# Fitting a minibinder to a bacterial repressor

How does a small helical protein hold on to a surface where oily and charged side chains lie side by side? Covering hydrocarbon is generally favorable, but taking water away from a charge is costly unless a partner replaces it. Our target, a bacterial cytotoxic translational repressor, poses this problem to a 90-residue minibinder. All structures and binding effects here are computed, not measured.

Target sequence: MKILIIERTDKFKIEYKKLPENIKKAFKIQFTKFIDHPYAEFHPSLRVKRIQGTTNVFEMTITMGIRMTWQYIEDGILLRNIGKHDKALNNP

Starting binder: SVAAVKKKVKKKLKKTVDKLLKQANGLKSKADQALLKQMLKQLLDLFTKAIDKFSDPKMSDAQQEAKVIDIYENGVAKVNAIFKAFKMLE

Predicted complex (target, then binder):
């Protein structure tokens, strides 16, 4: 599926703005690998998996301690939250 | 011809990327400008090489031309998506 639309929740916007600049840079690098998906398998460093207890919410790795969660929408994705591993996965 | 289509779409992709490289100068962060430009140039090289090396002797010329155009269109979509992602996160 080609990603035509990238939307963000208000939660994601707030959390992203609070991140240190080095983490924002890591996110941009990892997100570039992510949008390569329609043309290739997910890059192994992303460690993509579906979040248990959801049908359509996924996580990916930004850094060892930072995750992002997202879901597919009709013509794209919705970025849901970003932050420390436990916090991101408790409220995906 | 297949070679002519390859030449045409590579030129179009280069023009698209050059436009995005100029627009990257409008980003608020110099670090983001540099990172985005690096990624755009890498994608241009990647898709240019993919177009150049595409060959399938089992396809007619028309079929191969269509595939080359498809590779080009995916390249355009990818570079636009990355640019949009950087603007979104500003």
């Amino acid at each position: 599926m080609k990603i035509l639309i990238i939307e963000r929740t208000d939660k994601f916007k707030i959390e992203y703005k609070k991140l240190p600049e080095n983490i924002k840079k890591a996110f941009k690098i990892q997100f570039t690998k992510f949008i390569d998906h329609p043309y290739a398998e997910f890059h192994p460093s992303l460690r993509v998996k579906r979040i248990q207890g959801t049908t359509n919410v996924f996580e990916m790795t930004i850094t060892m301690g930072i995750r992002m969660t997202w879901q597919y929408i009709e013509d794209g994705i919705l970025l849901r939250n970003i932050g420390k591993h436990d916090k991101a996965l408790n409220n995906p | 011809s297949v070679a002519a289509v390859k030449k045409k779409v590579k030129k179009k992709l280069k023009k698209t990327v050059d436009k995005l490289l100029k627009q990257a100068n409008g980003l608020k962060s110099k670090a983001d400008q540099a990172l985005l430009k690096q990624m755009l140039k890498q994608l241009l090289d990647l898709f240019t090489k993919a177009i150049d090396k595409f060959s399938d002797p089992k396809m007619s010329d028309a079929q191969q031309e269509a595939k080359v155009i498809d590779i080009y269109e995916n390249g355009v979509a990818k570079v636009n998506a990355i640019f949009k992602a950087f603007k979104m996160l500003e």

Every edit is made to the binder, and each design is compared with the current lead, initially the starting sequence.

## Binder helices 2 and 3

Problem: The starting binder has no reliable placement on the target, so its residues' contacts are unknown. Evaluate lysine 78 to isoleucine with phenylalanine 86 to leucine, both in helix 3: better binder, worse binder, or equivalent?

Solution: Equivalent, by prediction, so neither edit is kept. Ile78 rests against target Ile35, Asp36 and Pro38, and Leu86 against target Lys28, but these contacts bring no evident advantage.

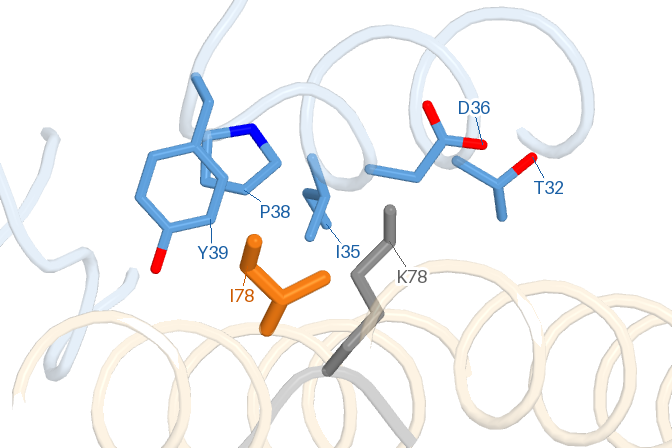
Lysine 78 to isoleucine, with the old side chain gray, the new one orange, and target residues including Ile35, Asp36 and Pro38 blue. Throughout, dashed lines are the polar contacts of just the one model drawn; the discussion ignores those that don't recur across predictions.

Problem: Does aspartate 32 to glutamine, in helix 2, weaken the interaction with the target?

Solution: Yes, it weakens the predicted interaction. The lost negative charge may matter, but this design's placement is too uncertain to tell.

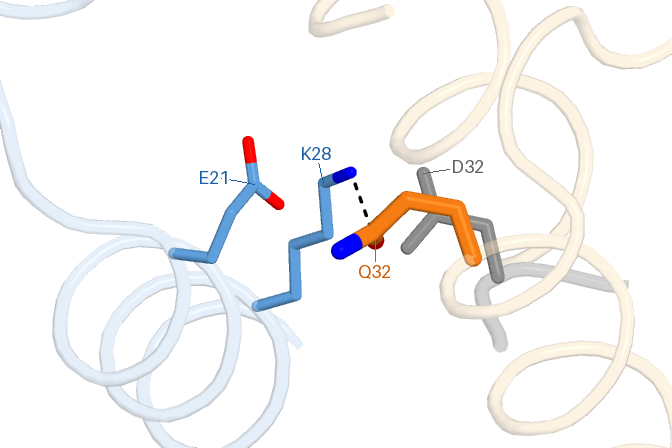
Aspartate 32 to glutamine, with target Glu21 and Lys28.

Problem: Rank phenylalanine 86 to tryptophan against the current lead: which binds more strongly?

Solution: The current lead is predicted to. The larger ring may be harder to accommodate, though no dependable contacts show this.

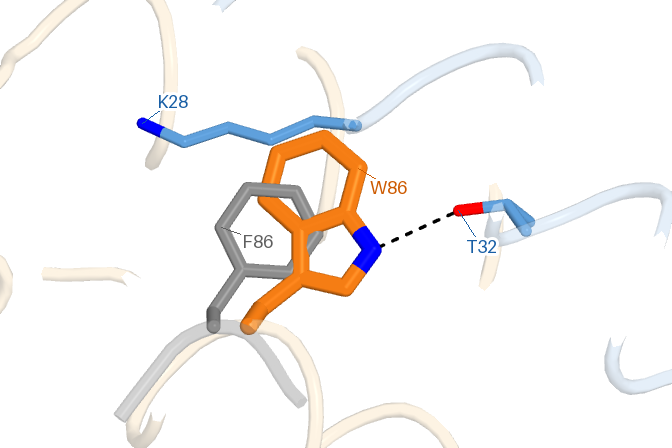
Phenylalanine 86 to tryptophan, with target Lys28 and Thr32.

Problem: Would asparagine 74 to valine, in helix 3, be a step backward?

Solution: No, the prediction is more like standing still. Trading an amide for branched hydrocarbon leaves the docking unresolved, and Asn74 stays.

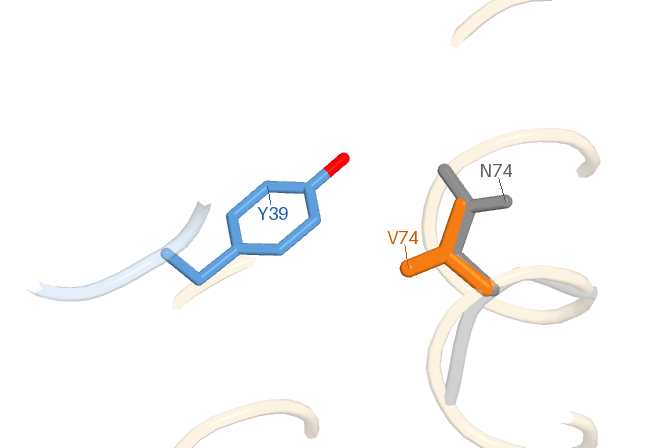
Asparagine 74 to valine, with target Tyr39 and the old binder overlaid on the new pose.

Problem: Evaluate alanine 85 to tryptophan, in helix 3: better, worse, or equivalent?

Solution: A worse binder, as modelled. A double ring may need more room than this position offers, although the geometry is uncertain.

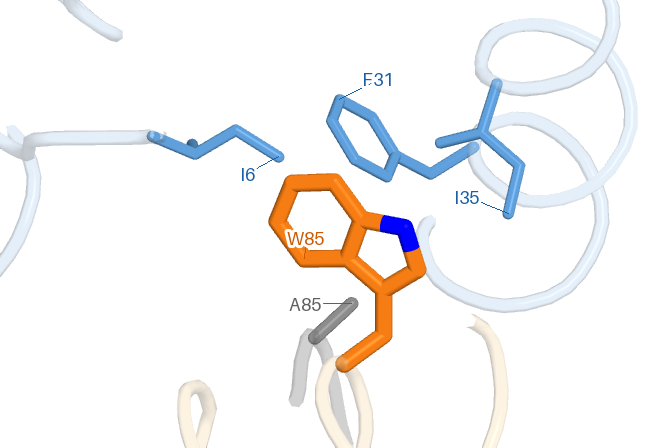
Alanine 85 to tryptophan, with target Ile6, Phe31 and Ile35.

Problem: Does leucine 35 to glutamate, in helix 2, weaken the interaction?

Solution: Yes, computed binding weakens. Without a trustworthy complex, we can only suspect that a charge substitutes poorly for leucine's oily surface.

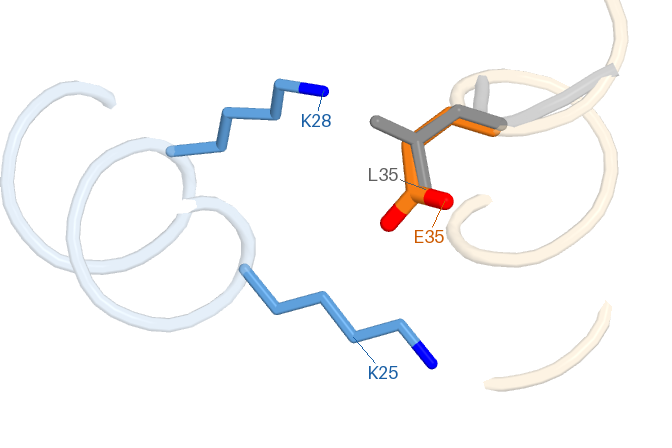
Leucine 35 to glutamate, with target Lys25 and Lys28 and the old binder overlaid on the new pose.

Problem: Rank phenylalanine 86 to glutamate against the current lead: which binds more strongly?

Solution: The current lead, by prediction. Contacts remain unresolved, but the losses with both glutamate and tryptophan suggest that this position prefers moderate hydrophobic bulk.

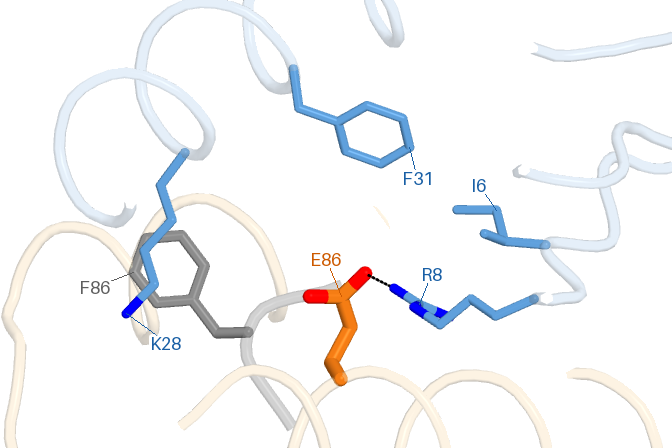
Phenylalanine 86 to glutamate, with target Ile6, Arg8, Lys28 and Phe31.

Problem: Would leucine 89 to tryptophan, near the end of helix 3, set the binder back?

Solution: No, expected binding is about the same. The added bulk does not settle where the binder sits, and Leu89 remains.

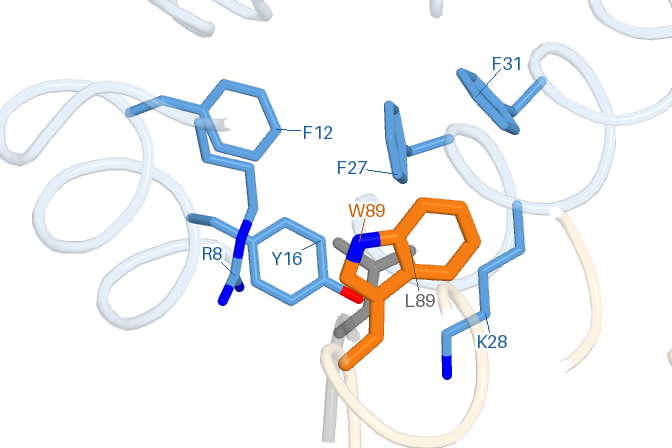
Leucine 89 to tryptophan, with target residues including Phe12, Tyr16 and Phe27.

Problem: Evaluate leucine 35 to isoleucine: better, worse, or equivalent?

Solution: Worse, in the prediction, with no reliable contacts to explain it. Isoleucine is similarly oily but branches nearer the backbone, so shape or helix preference may matter alongside polarity.

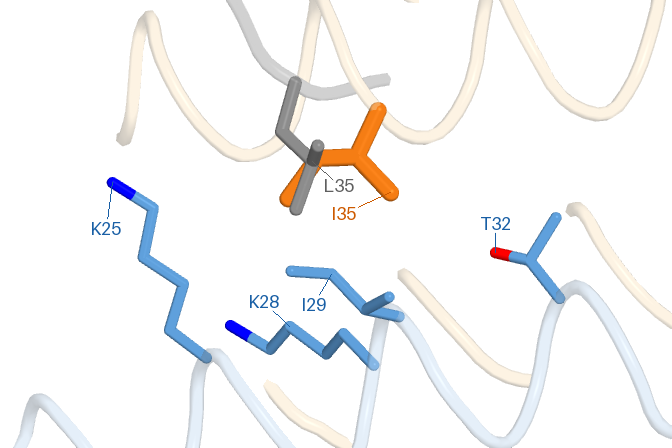
Leucine 35 to isoleucine, with target Lys25, Lys28, Ile29 and Thr32.

Problem: Does methionine 39 to tryptophan in helix 2, together with isoleucine 82 to glutamine in helix 3, weaken the interaction?

Solution: Yes, modelled binding weakens, and the starting sequence remains the current lead. The docking is uncertain, and we cannot separate added bulk at one position from added polarity at the other.

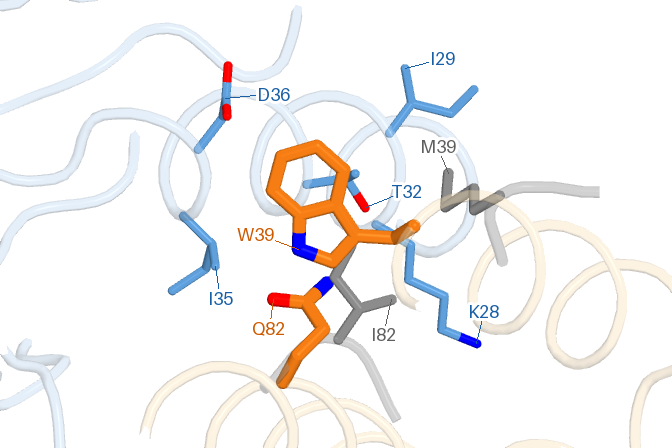
Methionine 39 to tryptophan and isoleucine 82 to glutamine, with target residues including Ile29, Thr32 and Ile35.

## Along the face of helix 3

Problem: Rank alanine 81 to isoleucine against the current lead, where the alanine's partners are unknown: which binds more strongly?

Solution: The variant is predicted to be far stronger and becomes the current lead. Ile81 nestles against target Ile3, Leu4, Ile5, Ile6 and Ile35. It probably anchors the binder by filling a hydrophobic space between the target's strand and helix that a methyl group cannot span.

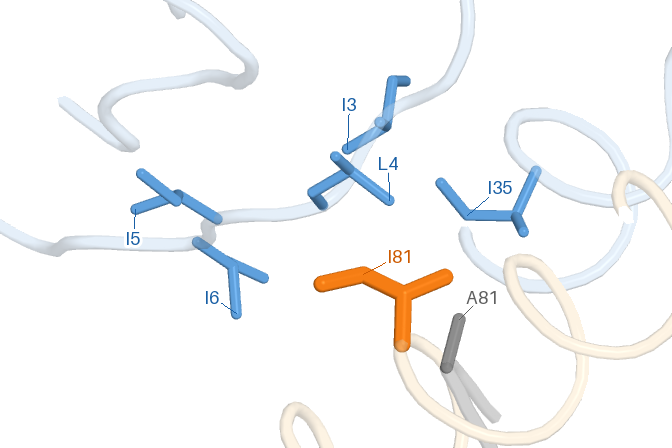
Alanine 81 to isoleucine, with target Ile3, Leu4, Ile5, Ile6 and Ile35.

Problem: Binder Asp70 now grazes target Lys2, while binder Ile82 lies against target Phe31, Thr32 and Ile35. Would aspartate 70 to serine with isoleucine 82 to lysine be a step backward?

Solution: Yes, predicted binding worsens greatly, and the binder loses its clear placement. Putting a charge against a largely nonpolar patch is a plausible cause, but removing the aspartate may contribute.

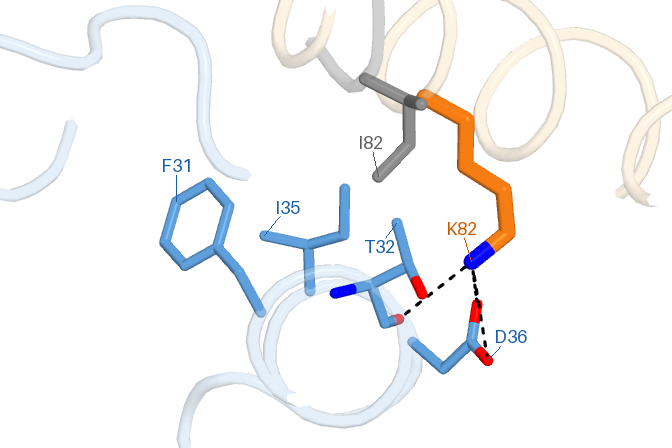
Isoleucine 82 to lysine, with target Phe31, Thr32, Ile35 and Asp36.

Problem: At that same patch, evaluate isoleucine 82 to valine alone: better, worse, or equivalent?

Solution: A worse binder, as computed. Val82 still meets target Ile35 but no longer reaches Phe31 or Thr32. Length appears to matter even when the side chain stays hydrophobic.

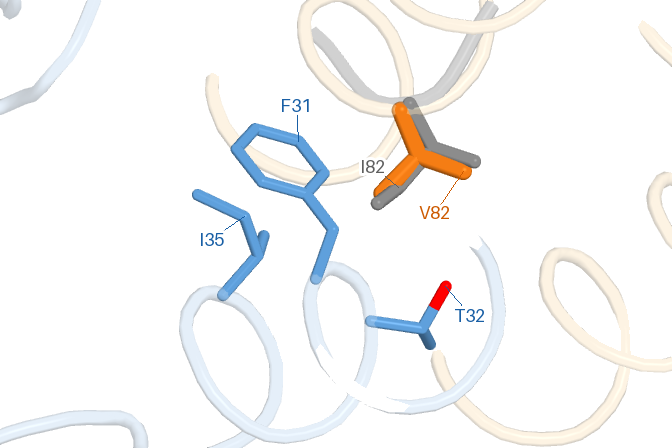
Isoleucine 82 to valine, with target Phe31, Thr32 and Ile35.

Problem: Binder Ile81 touches target Ile3 through Ile6, plus Ile35. Does isoleucine 81 to valine weaken the interaction?

Solution: Yes, the modelled interaction weakens. Val81 retains target Ile3, Leu4 and Ile35 but loses Ile5 and Ile6, suggesting that isoleucine's extra carbon supplies useful reach to the strand.

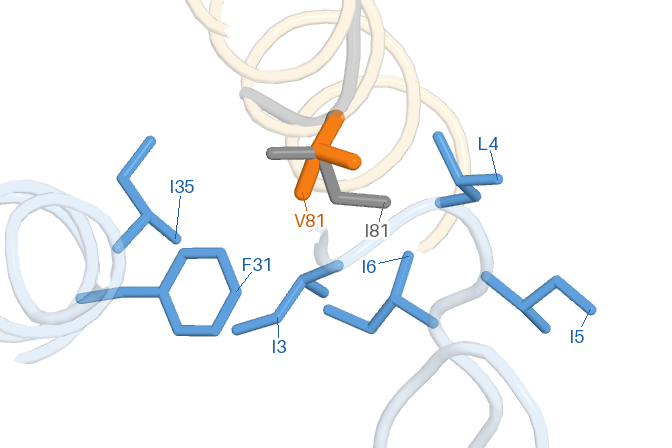
Isoleucine 81 to valine, with target Ile3 through Ile6, Phe31 and Ile35.

Problem: In the same cluster, rank isoleucine 81 to phenylalanine against the current lead: which binds more strongly?

Solution: The current lead, by a large predicted margin. Phe81 touches target Ile3, Ile6, Phe31, Ile35 and Ile77. Binder Lys78 gains a hydrogen bond to the backbone of target Ile35, but binder Lys84 loses its bond to the backbone of target Leu4, and binder Met39 leaves target Ile29. The ring seems to fit only by disturbing the wider interface.

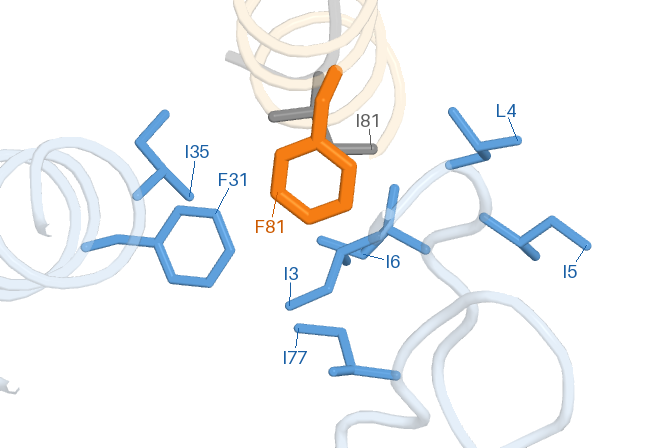
Isoleucine 81 to phenylalanine, with target residues including Ile3, Ile6, Phe31, Ile35 and Ile77.

Problem: Binder Lys78 leans on target Ile35 and Asp36. Would lysine 78 to alanine be a step backward?

Solution: No, it is a predicted step forward, and Ala78 joins Ile81 in the current lead. Alanine only brushes target Ile35. Binder Leu43 and Leu46 gain contact with target Thr32 and Asp36 respectively, while binder Met39 and Leu89 part from target Ile29 and Lys28. A small residue may let helix 2 settle differently. That would fit the lack of gain with isoleucine here, although that design differs elsewhere too.

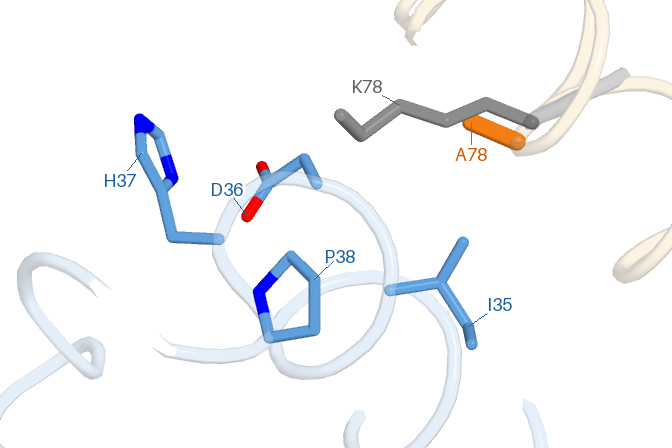
Lysine 78 to alanine, with target Ile35, Asp36, His37 and Pro38.

## The C-terminal turns and neighboring helix 2

Problem: Binder Met88, in helix 3, lies along target Ile6, Glu7 and Arg8, with a backbone hydrogen bond to Arg8. Evaluate methionine 88 to lysine: better, worse, or equivalent?

Solution: Far worse, by prediction, and the complex is no longer well defined. Lysine probably spoils nonpolar packing while bringing a positive charge close to the target's arginine.

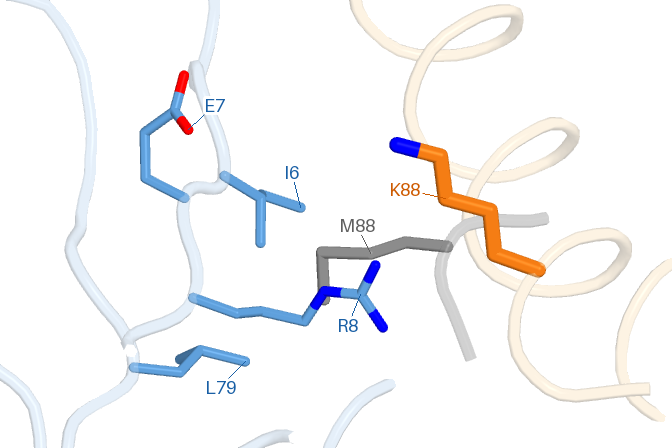
Methionine 88 to lysine, with target Ile6, Glu7, Arg8 and Leu79.

Problem: Binder Leu46, in helix 2, touches target Asp36, and binder Ala85 touches target Phe31. Does leucine 46 to asparagine with alanine 85 to leucine weaken the interaction?

Solution: No, the computed interaction tightens, and both edits enter the current lead. Asn46 hydrogen-bonds to target Asp36, while Leu85 reaches target Ile6, Phe27 and Phe31. Binder Leu43 gains target Ile35, and binder Ala50 gains target Pro38 and a backbone hydrogen bond to Tyr39, though binder Ile82 loses target Phe31. An amide plausibly suits the aspartate, and leucine may fill space too tight for tryptophan. Neither edit can be credited alone.

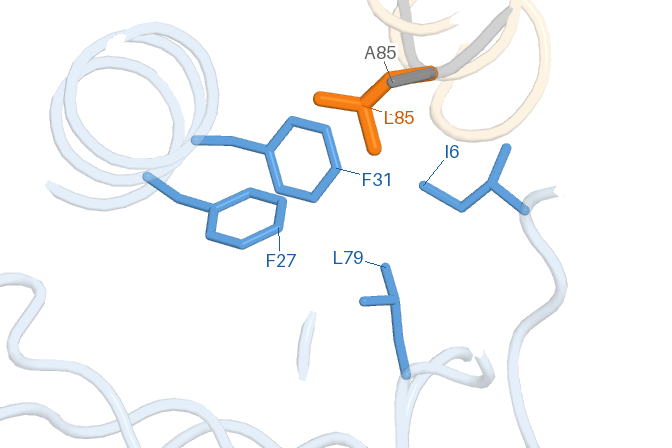
Alanine 85 to leucine, with target Ile6, Phe27, Phe31 and Leu79.

Problem: Binder Leu89 sits against target Tyr16 and Phe27. Rank leucine 89 to tyrosine against the current lead: which binds more strongly?

Solution: The current lead is expected to. Tyr89 keeps both partners and adds packing and a hydrogen bond with target Arg8, and further contacts appear elsewhere. However, binder Met88 loses target Glu7 and its backbone bond to Arg8, and binder Leu43 loses target Ile35. These losses may outweigh the gains. Tryptophan's neutral result here comes from the starting binder, which perhaps has no settled arrangement to disturb.

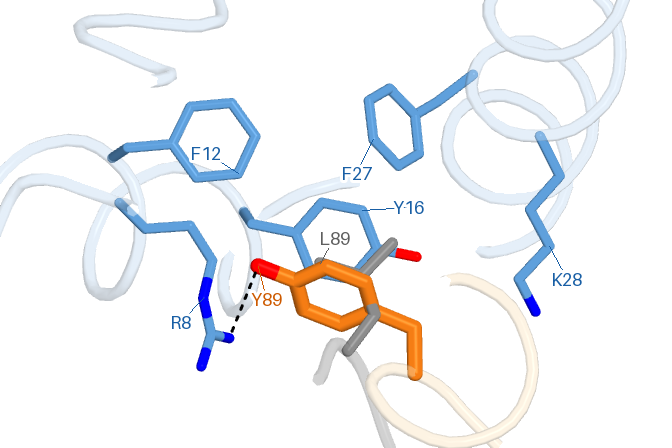
Leucine 89 to tyrosine, with target residues including Arg8, Tyr16 and Phe27.

## The whole interface

The best design carries leucine 46 to asparagine, lysine 78 to alanine, alanine 81 to isoleucine and alanine 85 to leucine. It is predicted to bind far better than the start, with a confidently modelled interface.

Final binder: SVAAVKKKVKKKLKKTVDKLLKQANGLKSKADQALLKQMLKQLLDNFTKAIDKFSDPKMSDAQQEAKVIDIYENGVAAVNIIFKLFKMLE

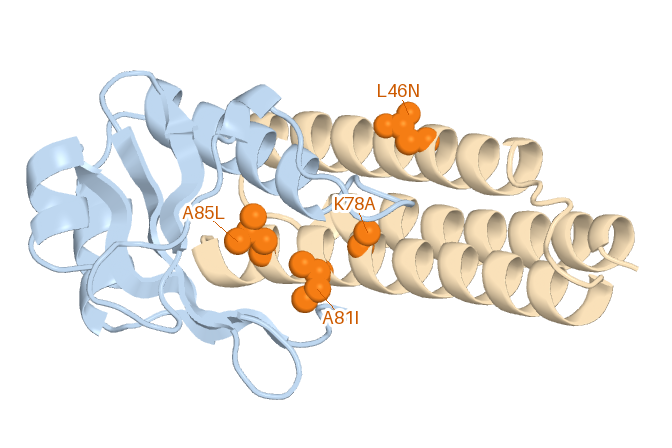
The final complex, with the target pale blue, the binder pale orange, and side chains that differ from the start as orange spheres.

What, then, does this target want? The predictions favor a closely fitted hydrophobic face on binder helix 3. Isoleucine at 81 has the clearest support, bridging the target's strand and Ile35. Beside it they favor isoleucine at 82, methionine at 88, leucine at 89 and a small alanine at 78. Leucine at 85 and asparagine at 46, on helix 2, are supported as a pair.

Around this core, the modelled complex gives polar groups partners: binder Asp32 with target Lys28, binder Asp70 and Glu73 with target Lys2, and binder Lys84 with the backbone of target Leu4. Of these binder residues, only Asp32 is edited alone. Results in the starting binder favor keeping it, along with Leu35 and Phe86.

The predictions discourage shortening binder positions 81 or 82, placing phenylalanine at 81, tryptophan at 85 or tyrosine at 89, and putting lysine at 88 or, less certainly, at 82. They favor oily side chains sized to the available space, with polar partners around the rim.